# Side-chain replacements in a minibinder against Rv0028

A methionine on a strand of Rv0028, an uncharacterized protein from Mycobacterium tuberculosis, lay beside nonpolar helix residues at the site modelled for a 79-residue minibinder. All structures and effects reported here came from prediction, and none was measured.

Target sequence: TDANPAFDTVHPSGHILVRSCRGGYMHSVSLSEAAMETDAETLAEAILLTADVSCLKALLEVRNEIVAAGHTPSAQVPTTDDLNVAIEKLLAHQLRRRNR

Starting binder sequence: NEIIEKVFARFKKFIDEQYEARKKIGVPFISDSEEEFEETKKRVREILLFSAKNGGEARREIEEATRRFGTSREDYINN

This is the structural model for those sequences.
Amino acid sequence: TDANPAFDTVHPSGHILVRSCRGGYMHSVSLSEAAMETDAETLAEAILLTADVSCLKALLEVRNEIVAAGHTPSAQVPTTDDLNVAIEKLLAHQLRRRNR
Amino acid sequence: NEIIEKVFARFKKFIDEQYEARKKIGVPFISDSEEEFEETKKRVREILLFSAKNGGEARREIEEATRRFGTSREDYINN
């Protein structure tokens, strides 16, 4: 069987993994027990930010393929700048339980 | 599993928005077809519920991925 590259992103906390297939298809989400101790809004944000990075990695591969085929990607196809912005947002995010 | 249902509700909105946006530029998200998209969306809900119940197995997967990719800023940039 052909193997598609897996585009994995782990949330900085180490408790969330999102895996995407080529083309940006979401493959799986894995949550550790510690992630479940986080409130729902924080956890949802963490998953979304992690998924965004994972998906953008996959879409940049598609962008590279379009360029390699001699075509110009549309303006809506993500760029490296879009990925870097998403990475910065992800790195700033923490699974908050603010204890004093 | 109330927390997972809340997470899925917010995630569902994201999934729907990305599907429509990617469809406009010819880049698939989740699926090339509406039928497969709806089926995959149901799977995402079940994936989230399954992961929440199987934290030990998820922990091993996450630890393995962390060893390969790291979680430092440099690791994210270099992948």
């Amino acid at each position: 069987t052909d193997a598609n590259p897996a585009f994995d992103t782990v949330h900085p906390s180490g408790h969330i993994l999102v895996r995407s297939c080529r083309g940006g298809y979401m493959h799986s989400v894995s949550l550790s027990e510690a992630a479940m101790e986080t409130d729902a809004e924080t956890l949802a944000e963490a998953i979304l930010l992690t998924a965004d990075v994972s998906c953008l990695k996959a879409l940049l591969e598609v962008r590279n393929e379009i360029v390699a085929a001699g075509h110009t990607p549309s303006a809506q196809v993500p760029t490296t700048d879009d990925l870097n912005v998403a990475i910065e947002k992800l790195l700033a995010h923490q699974l908050r339980r603010r204890n004093r | 599993n109330e927390i997972i249902e809340k997470v899925f509700a917010r995630f569902k909105k994201f999934i729907d928005e990305q599907y429509e946006a990617r469809k406009k530029i010819g880049v698939p998200f989740i699926s090339d077809s509406e039928e497969e998209f709806e089926e995959t969306k149901k799977r995402v809900r079940e994936i989230l519920l399954f992961s929440a119940k199987n934290g030990g197995e998820a922990r091993r997967e996450i630890e393995e991925a962390t060893r390969r990719f790291g979680t430092s800023r440099e690791d994210y940039i270099n992948n």

Each variant was compared with its parent, the best design up to that point.

## The two ends of the binder

With the replacements I3M and T71W, the predicted grip on the target neither tightened nor loosened. In the parent, I3 in helix 1 rested on target A40, and loop residue T71 on target V10. The variant could not be placed reliably, so its contacts offered no explanation, and it was not kept.

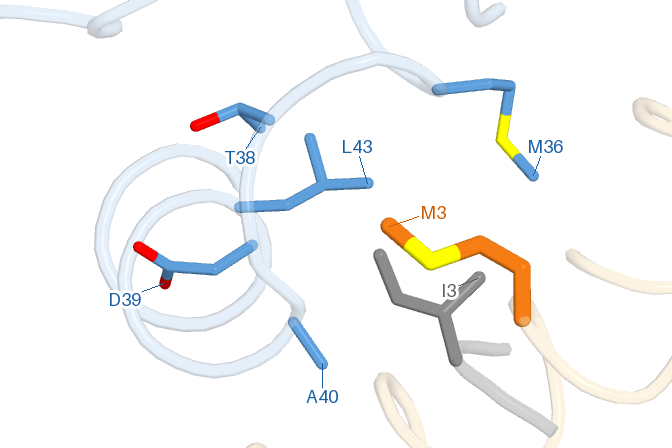
I3M near target M36, A40 and L43, with the old side chain gray, the new one orange and target residues blue. The close-ups each come from a single predicted structure, whose polar contacts are dashed; only those that persist from model to model count as bonds in the text.

When G55K and Y76W were made, predicted binding was poorer. Binder G55 had only grazed target L31, S32 and E33, whereas Y76 in helix 4 had lain against T9, I87, L90 and L91 and hydrogen-bonded to the V10 backbone. Tryptophan may have fitted that site poorly, but the variant's position was uncertain and neither replacement was tested alone. Both were dropped.

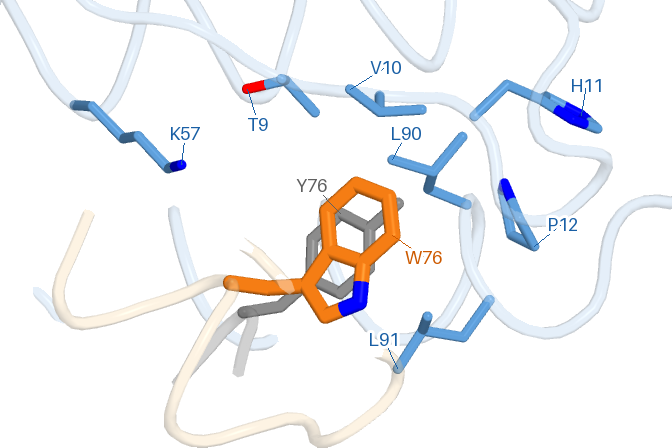
Y76W among target T9, V10, P12, L90 and L91.

## The edges of the interface

The I30F variant and the parent were predicted to bind about equally. Binder I30, in the loop after helix 1, had made only slight contact with target G24 and Y25. No dependable arrangement emerged for the phenylalanine, and the parent was retained.

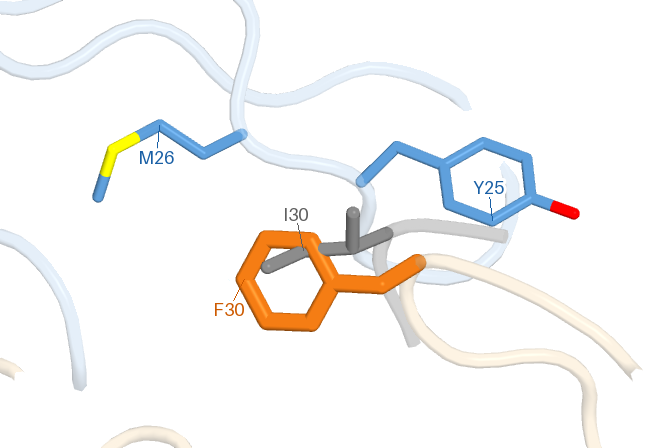
I30F beside target Y25 and M26.

A58V did not appreciably move predicted binding. In binder helix 3, A58 had sat against target S30. Whether the branched valine did likewise was unresolved, and it was not carried forward.

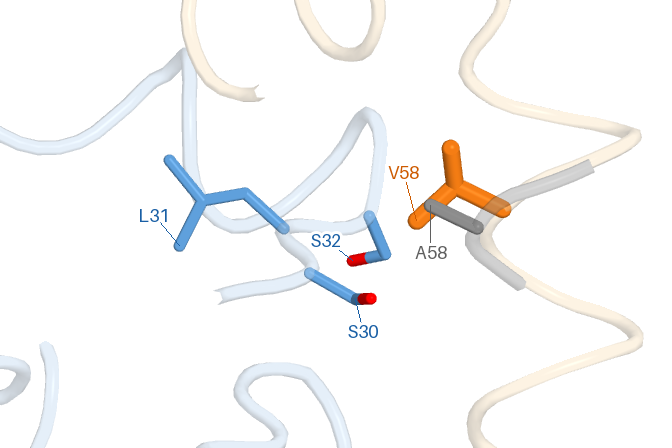
A58V beside target S30, L31 and S32.

In the P28T variant, the binder's computed hold was essentially unchanged. This loop proline had made no lasting target contact, and the threonine could not be located with confidence. The starting design remained the parent.

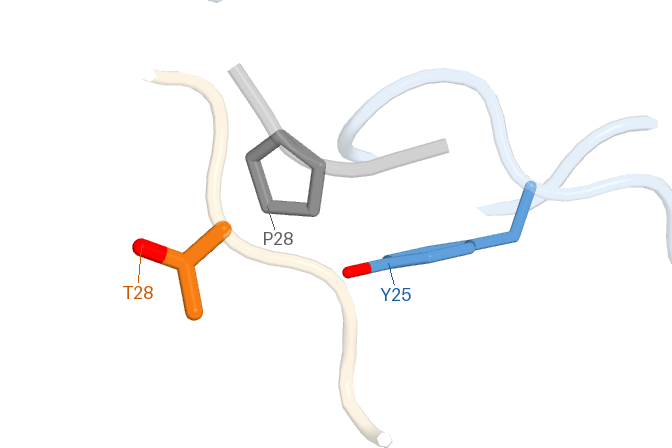
P28T near target Y25.

## The helical face and its neighboring strands

With I3F, the predicted grip tightened greatly. Where binder I3 had reached only target A40, phenylalanine also met M36, L43 and R98, suggesting that the ring covered this largely nonpolar patch more fully. Binder R10 gained a salt bridge to target E45 and binder F14 reached L49, while binder I4 and A52 left M36. This variant became the parent.

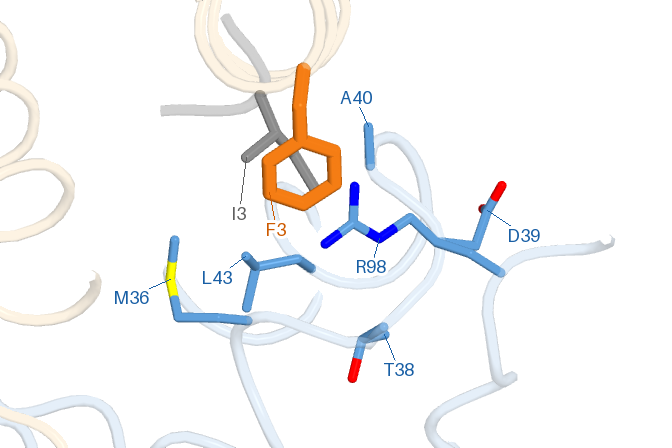
I3F among target M36, A40, L43 and R98.

When T66V and I77N were made, expected binding was far poorer. In binder helix 3, valine settled against target V10, which threonine had only brushed. In helix 4, asparagine skimmed target N84 and I87, as isoleucine had. These local contacts did not explain the large decline, although the distant binder R10 lost target A44 and its salt bridge to E45. The pair was discarded.

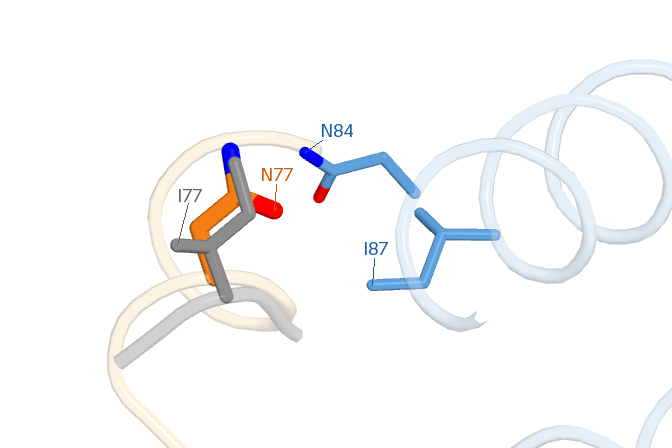
I77N near target N84 and I87.

Set against the parent, the variant with D32P and I47S was predicted to bind more tightly. Binder loop residue 32, previously without a stable contact, met target Y25 as a proline. In helix 2, I47 had leaned on target V29 and L31, whereas serine touched S28 and hydrogen-bonded to the V29 backbone, plausibly suiting an exposed strand edge. The binder also shifted, bringing its I4 onto target M36 and its F14 onto M26 and A51, while the R10 salt bridge to E45 was lost. Neither replacement could be credited alone, and both entered the parent.

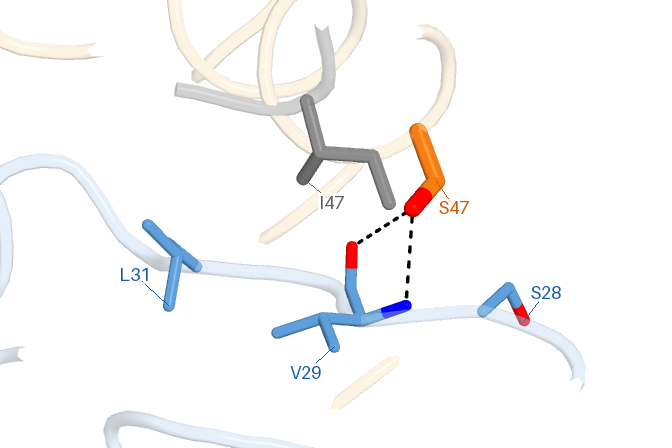
I47S beside target S28, V29 and L31.

F3V impaired predicted binding. Valine kept target A40 and L43 but lost M36, as did neighboring binder I4, and the return of the salt bridge between binder R10 and target E45 did not compensate. Like the original isoleucine, valine appeared too small to span the patch, and F3 was retained.

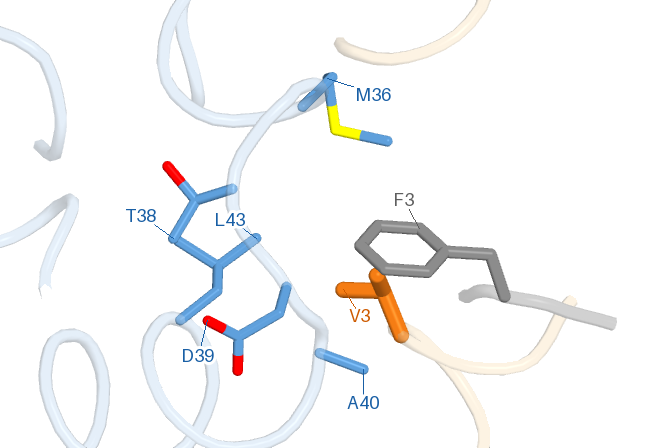
F3V among target M36, A40 and L43.

In the variant with Q18Y and G55R, the modelled hold was weaker. Binder position 18, in helix 1, exchanged contact with target Y25 for a hydrogen bond to D52, and R55 in helix 3 lay against target E33, which glycine had scarcely reached. Meanwhile binder I4 lost target M36, and binder V7 and R10 lost A44. The added bulk at either position may have unseated helix 1, and neither replacement was kept.

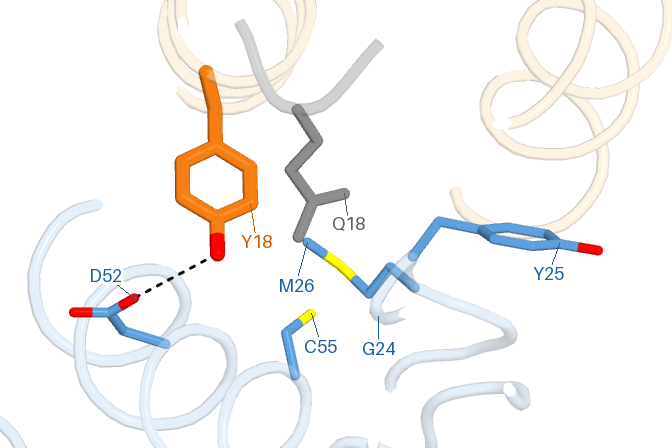
Q18Y near target Y25, M26, D52 and C55.

## Binder helix 3 on the target strands

With E61R, the predicted grip probably loosened. Binder E61 had contacted target L17, formed a salt bridge with R19 and hydrogen-bonded to S30, while arginine only grazed L17 and S30. Binder F11 and F14 also lost nonpolar contacts. A positive charge near target R19, or the missing hydrogen bond, may have been responsible. E61 stayed.

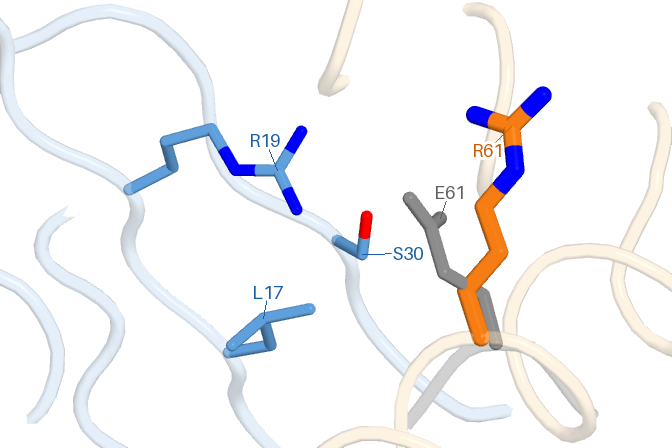
E61R beside target L17, R19 and S30.

When F37V and E61Q were made, predicted binding was comparable to the parent's. Binder position 37, in helix 2, had no persistent target contact with either side chain. Glutamine lost target L17 and the R19 salt bridge but kept the hydrogen bond to S30. The salt bridge therefore seemed dispensable, although new contacts between binder E36 and target T1 could have masked a cost. The parent was unchanged.

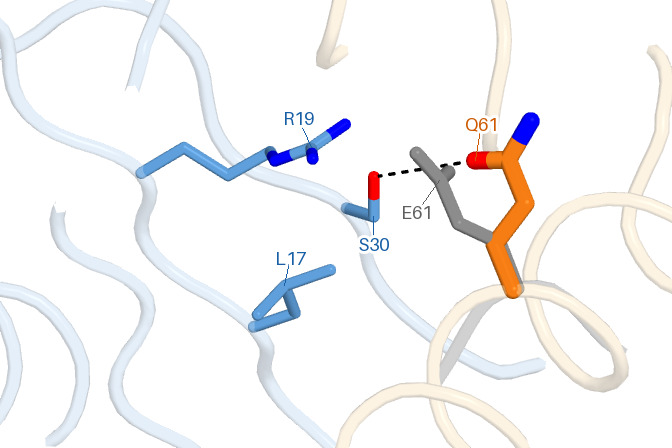
E61Q beside target L17, R19 and S30.

## Aromatic positions in binder helices 4 and 1

Compared with the parent, the Y76I variant was predicted to bind more weakly. Isoleucine kept target I87 and made a hydrogen bond from its backbone to K57, but gave up T9, P12, L90, L91 and the hydrogen bond to the V10 backbone. Binder I62 also lost target I16 and L17. Tyrosine's ring and hydroxyl apparently suited this site, consistent with the earlier variant containing Y76W. Y76 was retained.

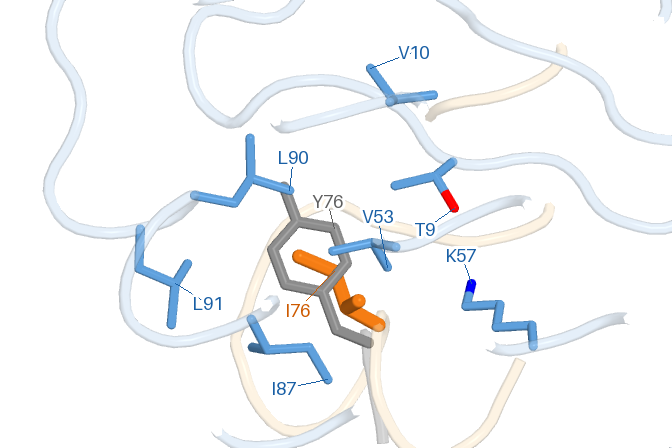
Y76I among target T9, V10, K57, I87, L90 and L91.

F11V improved predicted binding. Valine in binder helix 1 kept target M26 and I47 but no longer reached L48, while binder V7 lost target A44 and binder R10 lost packing against E41. The smaller side chain may have eased crowding, but the contacts did not explain the gain. The replacement was kept.

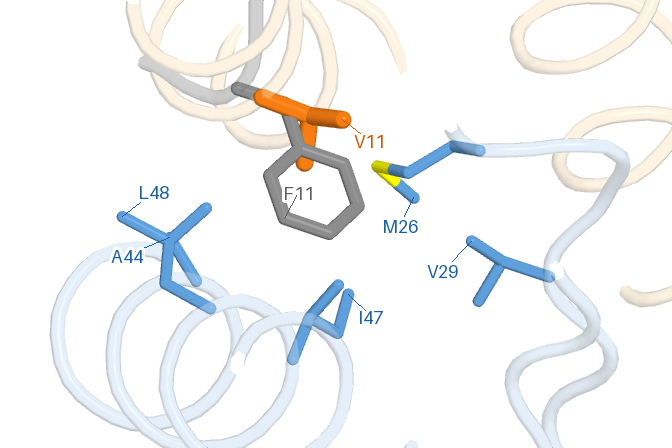
F11V among target M26, V29, A44, I47 and L48.

## The whole interface

The best design carried I3F, F11V, D32P and I47S. It was predicted to bind far better than the starting design, and its interface was modelled with confidence.

Final binder sequence: NEFIEKVFARVKKFIDEQYEARKKIGVPFISPSEEEFEETKKRVRESLLFSAKNGGEARREIEEATRRFGTSREDYINN

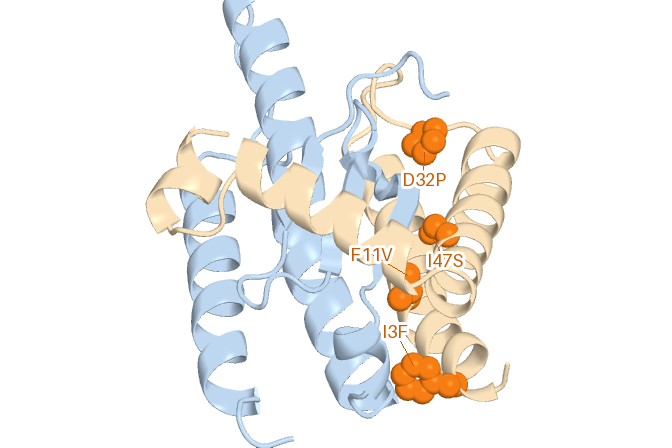
The final complex, with the target pale blue, the binder pale orange and side chains that differ from the start as orange spheres.

The predictions favored a binder with an aromatic anchor at each end: phenylalanine at position 3 across target M36, A40 and L43, and tyrosine at 76 against I87, L90 and L91, hydrogen-bonded to the V10 backbone. Between them, valine was preferred to phenylalanine at binder position 11, facing target M26 and I47. Proline at 32, on target Y25, and serine at 47, bonded to the target V29 backbone, were favored as a pair. At binder position 61, glutamate or glutamine able to hydrogen-bond to target S30 appeared sufficient.

The predictions disfavored smaller branched side chains at binder positions 3 and 76, and probably arginine at 61. They also disfavored G55K with Y76W, Q18Y with G55R, and especially T66V with I77N, although the individual effects within those pairs remained unresolved.